Researcher: The site on this MORN repeat protein from Chitinophagaceae is largely strand surface, where aromatic rings and exposed backbone lie among lysines and arginines. How does a binder cover the greasy parts while accommodating the charges? Our candidate is a 71-residue minibinder.

Target sequence: MKIKHAYAKLLFRLFIILAIPFAGHAQKTKTANQPVYGKYGCTASRFSGGQIEYTPKGSFVIKANGTYTYYGFKEPSNGKFTVDKDGNLLFTGGYFNGGKAEKIDRPNKFFLTAPGISEHRWTCGLVN

Starting binder sequence: EIRLISMDEDKAKFEVPEDWELLEDGKVSKDEDGNYVYEIEKHGKPKTLRFRNEKGEEFVIRIKEPPEPEQ

Predicted complex (target, then binder):
Amino acid sequence: MKIKHAYAKLLFRLFIILAIPFAGHAQKTKTANQPVYGKYGCTASRFSGGQIEYTPKGSFVIKANGTYTYYGFKEPSNGKFTVDKDGNLLFTGGYFNGGKAEKIDRPNKFFLTAPGISEHRWTCGLVN
Amino acid sequence: EIRLISMDEDKAKFEVPEDWELLEDGKVSKDEDGNYVYEIEKHGKPKTLRFRNEKGEEFVIRIKEPPEPEQ
Repeated sequence: MKIKHAYAKLLFRLFIILAIPFAGHAQKTKTANQPVYGKYGCTASRFSGGQIEYTPKGSFVIKANGTYTYYGFKEPSNGKFTVDKDGNLLFTGGYFNGGKAEKIDRPNKFFLTAPGISEHRWTCGLVN
Repeated sequence: EIRLISMDEDKAKFEVPEDWELLEDGKVSKDEDGNYVYEIEKHGKPKTLRFRNEKGEEFVIRIKEPPEPEQ
């Protein structure tokens, strides 16, 4: 009698333990701060004579593995980035080293600044 | 208002209000969403896009020559 009761409690305990870890990995539903990975086209702009002027500044590609490539030169410039809590991109290595793409209140657009960029900022938008 | 959606080395895409009129001919088309798409010419000359709104006011967008790629 005591032995059968103990086995039942042991089996129940093992069943609960095995089931609980399975439910804990379902947290992958929140992607609000992740960028759309892909190609972004960049411009510098200025207001001149009552009109807006855009200067193309090339493009960059971001990948989910945390790498980026800038294509504004003859040779691609490679580096890495991280995504902060606000959805901004923080660049290390490559042309944008020490730079930041700040998420703006427009879908798939950033204000990009970096030490190697001479303009105040670039505006970069997703290219489909 | 006219808004730049994106611009890379090959094309520029603009969100333009429905009642506005493009006053330019050439390599400007509309995509499936009704956005204006300008294919950037490789000759490198600046391009001017002129729009007129429903009130008859003109708005001008100038696209400068892409800089030559650096090393």

Modeller: All the structures and binding effects here come from computation, with no measurement behind them. In the starting model, binder M7 pairs its backbone with target C42, while binder R62 and K64 pair with the target strand running from I52 to Y54. Each round compares a mutation with the reference, the best design up to that point.

Researcher: Is L4K in the binder a gain-of-affinity substitution?

Modeller: No, it sharply reduces predicted affinity. L4, on the binder's first strand, rests against target Y54 and makes a backbone hydrogen bond to target K109. The lysine keeps neither, lying against target V127 in a shifted pose, and binder M7 also leaves Y54. A charged side chain seems a poor replacement for leucine beside that ring.

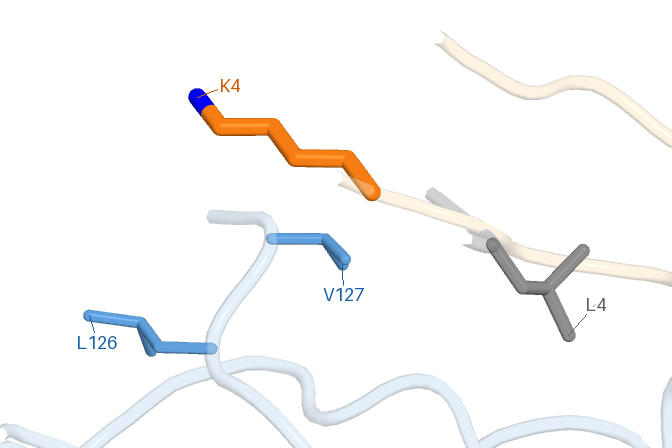
L4K near target L126 and V127, with the old binder laid onto the new pose, the old side chain gray, the new one orange and target residues blue. The close-ups each come from a single predicted structure, whose polar contacts are dashed; some don't hold up in repeat predictions, and the text doesn't count them.

Researcher: Characterise the binding outcome of I61E.

Modeller: Severely impaired binding is predicted. I61, on the binder's sixth strand, covers target I52 and Y54. Glutamate still touches Y54 and adds a hydrogen bond to it, but gives up I52. That bond probably cannot repay the loss of nonpolar contact and the cost of drawing a carboxylate out of water.

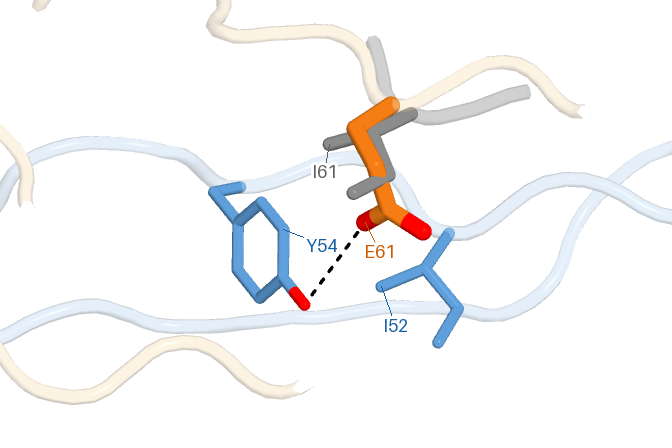
I61E with target I52 and Y54.

Researcher: Does the I61F variant weaken or strengthen the association with the target?

Modeller: It is predicted to weaken it greatly. The variant cannot be placed on the target with confidence, so I have no new contacts to describe. Since both a charge and a larger hydrophobe fare badly, I infer that the space by target I52 and Y54 suits isoleucine's shape as well as its greasiness.

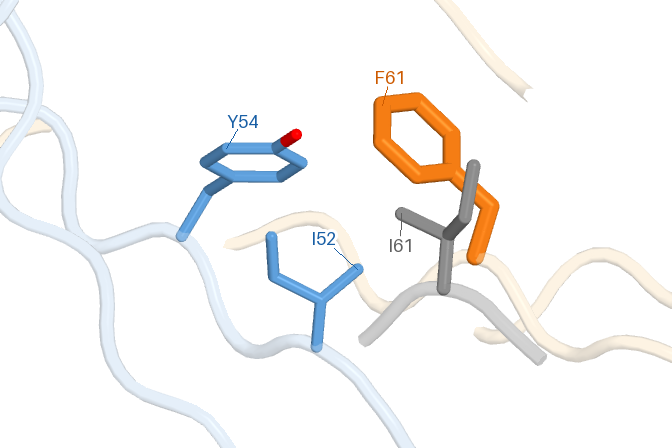
I61F laid onto the earlier design's pose, beside target I52 and Y54.

Researcher: Does I5Y bring a gain in affinity?

Modeller: No, computed affinity falls steeply. I5, on the binder's first strand, only grazes target K109 and G125, and the tyrosine variant has no reliable pose. Such light contacts don't explain the loss, though the ring might disturb the strand or the binder's fold.

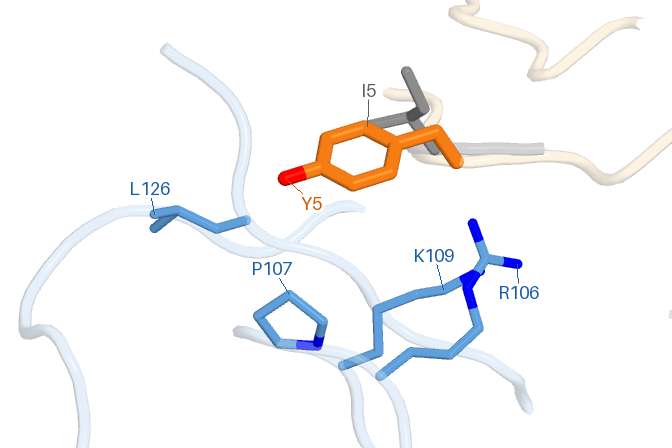
I5Y with target R106, P107, K109 and L126.

Researcher: How would you characterise binding with D8Y?

Modeller: Heavily impaired, in the prediction. Binder D8 sits in a loop, touching target K39 and V127 and forming a salt bridge with K39. Tyrosine keeps touching both and reaches target S59, but replaces the salt bridge with a hydrogen bond. This suggests that pairing with the lysine's charge is worth more than the added surface.

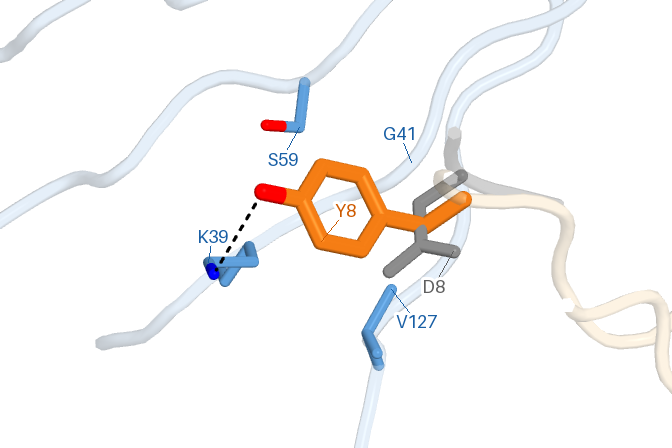
D8Y with target K39, G41, S59 and V127.

Researcher: Does L4D weaken or strengthen the association?

Modeller: It weakens it markedly in the model. Aspartate forms salt bridges with target R106 and K109, but loses leucine's contact with target Y54 and its backbone bond to K109. Binder I2 and I5 now meet Y54, while binder M7 leaves it. With either charge faring badly at position 4, the likely need is a nonpolar side chain that holds this strand against the ring.

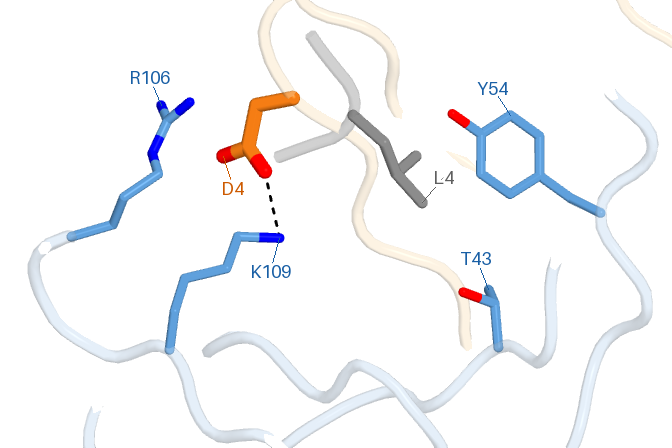
L4D with target T43, Y54, R106 and K109.

Researcher: Is F14H a gain-of-affinity mutation?

Modeller: No, expected affinity is far lower. F14, on the binder's second strand, joins L4, M7 and I61 around target Y54. With histidine, no trustworthy arrangement of the complex emerges. A smaller, more polar ring may serve this hydrophobic cluster poorly, or may unsettle the binder itself.

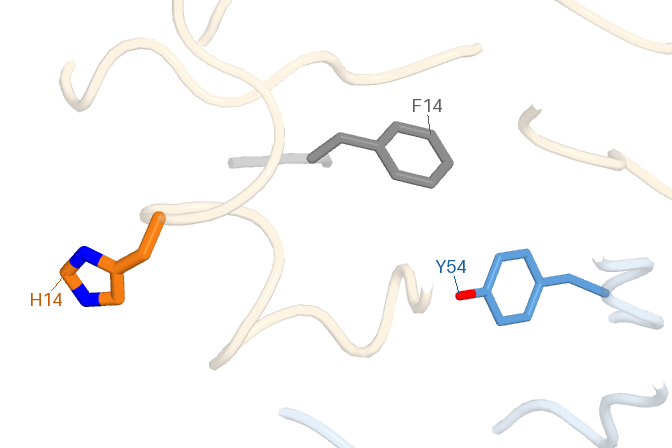
F14H laid onto the earlier design's pose, beside target Y54.

Researcher: Characterise the outcome of E70Y.

Modeller: Greatly impaired binding, as modelled. E70, in the binder's C-terminal tail, leans on target F73. One might expect tyrosine to stack there, but it finds no lasting contact and the pose shifts. The lost contact may contribute, though it hardly explains a drop this large.

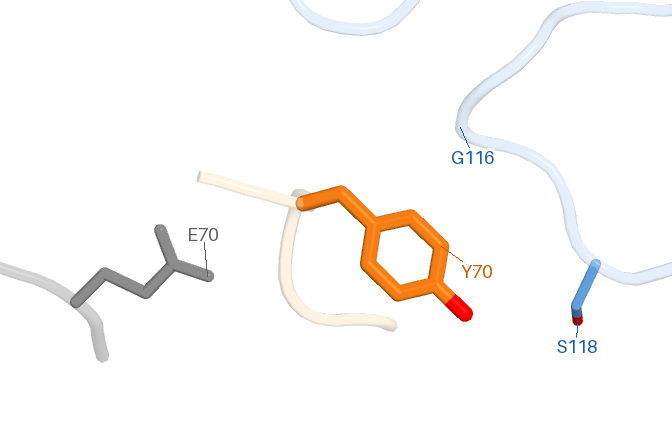
E70Y near target G116 and S118, with the old binder laid onto the new pose.

Researcher: Does M7I make the association weaker or stronger?

Modeller: Stronger, by prediction, and this variant becomes the reference. On the binder's first strand, isoleucine retains methionine's backbone bond to target C42 and its contacts with target T43, Y54 and P56. Elsewhere, binder I63 gains contact with P56, and binder P69 loses target K74. Isoleucine is less flexible and favors strands, so it may present the same nonpolar patch more firmly.

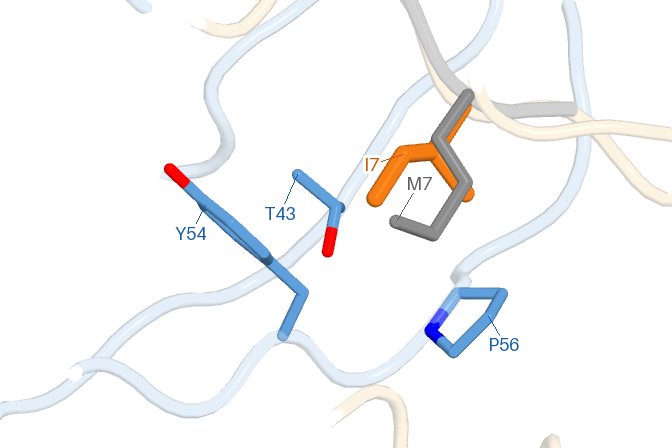
M7I with target T43, Y54 and P56.

Researcher: On that background, is P67E a gain-of-affinity substitution?

Modeller: Yes, predicted affinity improves, so the reference now carries M7I/P67E. Proline in the binder's tail rests on target T55. Glutamate keeps that contact and adds a backbone hydrogen bond with target P56 and a salt bridge to target K57, despite the like charge of target E119 nearby. Unlike proline, it has a backbone NH to donate, so both backbone and side chain plausibly help.

Farther away, binder E9 loses its hydrogen bond to target S59, and the target's N-terminus joins in: binder V16 touches I3, while binder W20 and L22 make backbone bonds with I3 and M1, respectively.

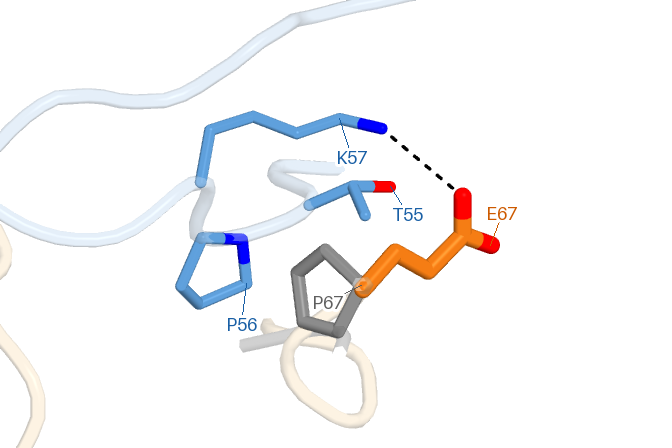
P67E with target T55, P56 and K57, the old binder laid onto the new pose.

Researcher: Characterise the binding outcome of P66M.

Modeller: Computed binding is impaired. P66, in the binder's tail, sits against target P56. Methionine keeps this and extends to target G58 and G72, but binder V16, W20 and L22 lose the target's N-terminus. Proline's rigidity may matter more than extra reach, perhaps by positioning its neighbor E67.

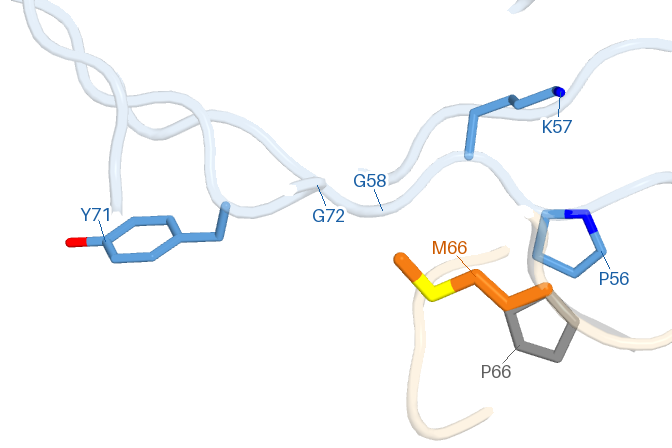
P66M with target P56, K57, G58, Y71 and G72.

Researcher: Does Q71Y weaken or strengthen the association?

Modeller: The prediction is that it weakens it. The binder's last residue lies against target F73 whether it is glutamine or tyrosine, so the ring wins no new partner. Binder V60 gains a backbone bond with target I52, while the same contacts with the target's N-terminus disappear. Nothing local accounts for the decline.

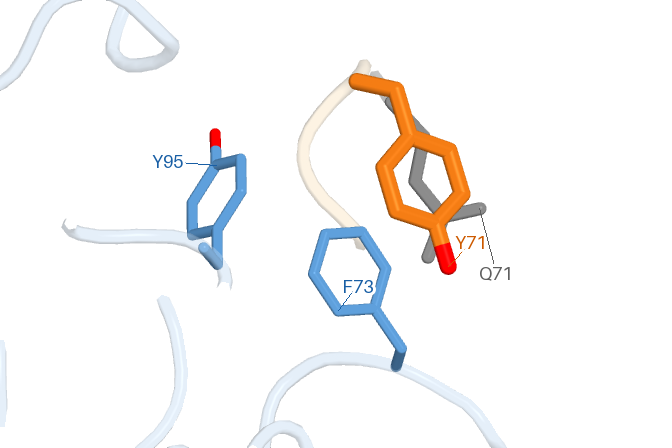
Q71Y with target F73 and Y95.

Researcher: Does K64E raise affinity?

Modeller: No, it lowers modelled affinity. K64, just past the binder's sixth strand, lies along target E53 and makes a backbone bond with target Y54. Glutamate loses both and touches target T55 in a different pose. Placing an acid beside E53 may be what disrupts the pairing.

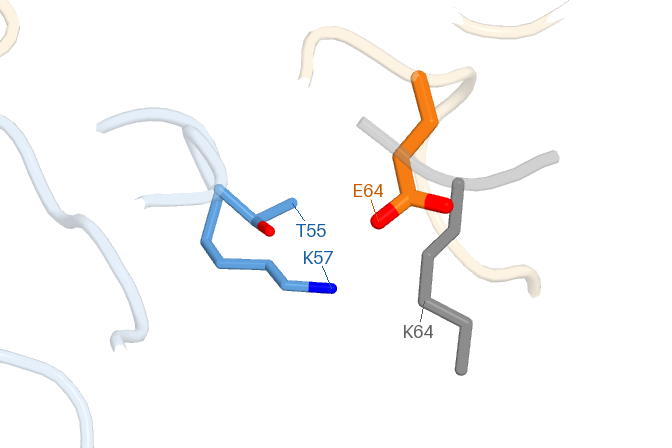
K64E with target T55 and K57, the old binder laid onto the new pose.

Researcher: Characterise binding when L4K is added to M7I/P67E.

Modeller: Impaired binding is predicted here too. Leucine's contact with target Y54 and backbone bond to target K109 vanish, and lysine settles on no partner. Binder I5 moves onto Y54, while binder R3 and S6 leave target R106 and G125. This again points to a nonpolar position 4 keeping the first strand seated.

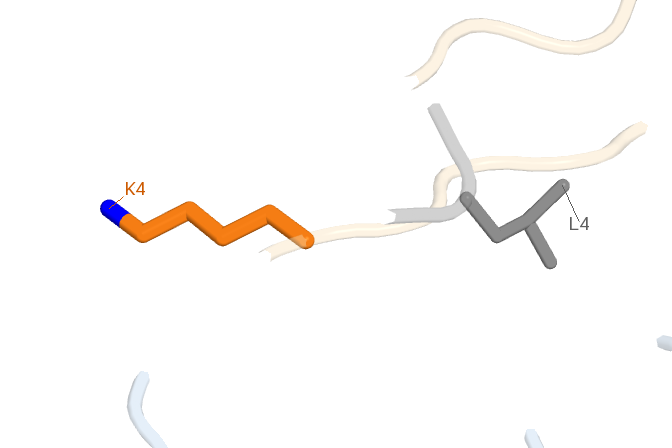
L4K with the old binder laid onto the new pose and no target residue close enough to draw.

Researcher: Does the V28Y variant weaken or strengthen the association?

Modeller: It is expected to weaken it. V28, on the binder's third strand, touches target I3. Tyrosine holds no consistent contact, and binder V16, W20 and L22 also lose the target's N-terminus. The ring may crowd that segment out, but distant mutations shed those contacts too, so the cause is uncertain.

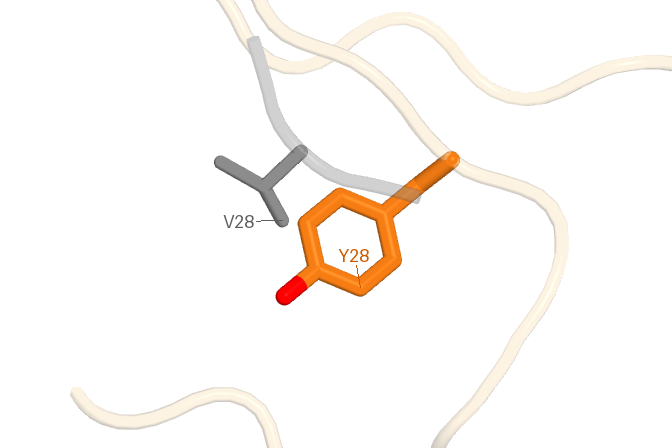
V28Y with the old binder laid onto the new pose and no target residue near enough to show.

Researcher: Is E67Y a gain-of-affinity substitution?

Modeller: No, it cuts predicted affinity drastically. Tyrosine merely brushes target T55, P56 and K57, giving up the salt bridge and backbone bond, and the contacts with the target's N-terminus go as well. Tyrosine has a backbone NH too, so removing proline is apparently not enough. Glutamate's pairing with K57 probably helps hold the tail in place.

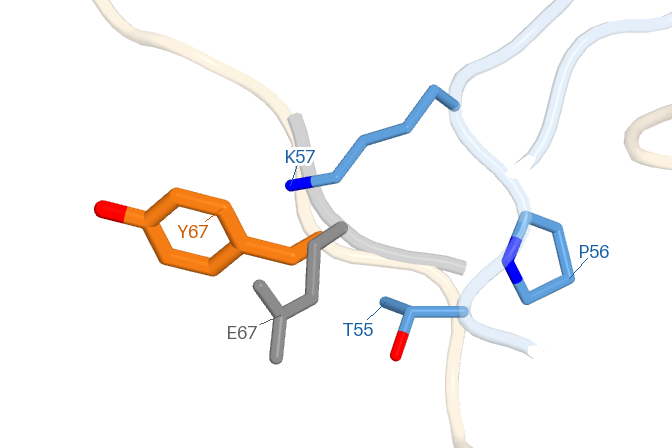
E67Y with target T55, P56 and K57.

Researcher: Which design comes out best overall?

Modeller: M7I/P67E, which is predicted to bind far better than the starting design and has a confidently modelled interface.

Final binder sequence: EIRLISIDEDKAKFEVPEDWELLEDGKVSKDEDGNYVYEIEKHGKPKTLRFRNEKGEEFVIRIKEPEEPEQ

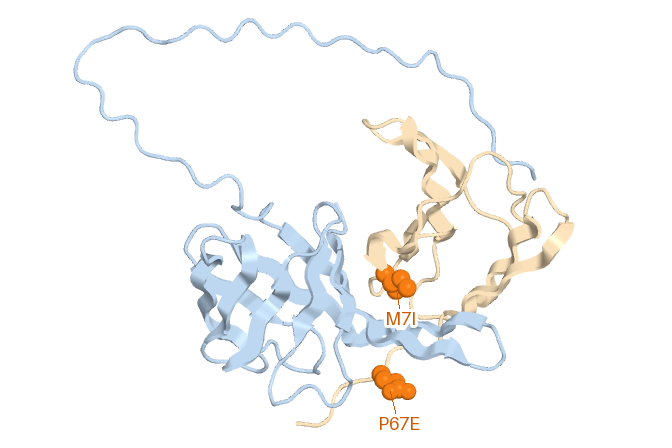
The whole final complex, with the target pale blue, the binder pale orange and side chains that differ from the start as orange spheres.

Researcher: What does this target want from a binder?

Modeller: The predictions favor a closely fitted nonpolar cluster around target Y54, built from binder leucine at 4, isoleucine at 7 and 61, and phenylalanine at 14. Beside it, binder R62 and K64 pair their backbones with the target strand and set basic side chains by target E53. Acids suit binder positions 8 and 67, facing target K39 and K57. Proline is preferred to methionine at binder 66, against target P56, and valine to tyrosine at binder 28, although the target's N-terminal contacts are less certain.

The predictions argue against charged or more polar side chains in the Y54 cluster, even when they form new bonds, and against a larger ring at binder 61 or an acid at 64. They also discourage adding tyrosine for extra surface, whether at binder 5, in place of the acids at 8 and 67, or at 70 and 71 near target F73.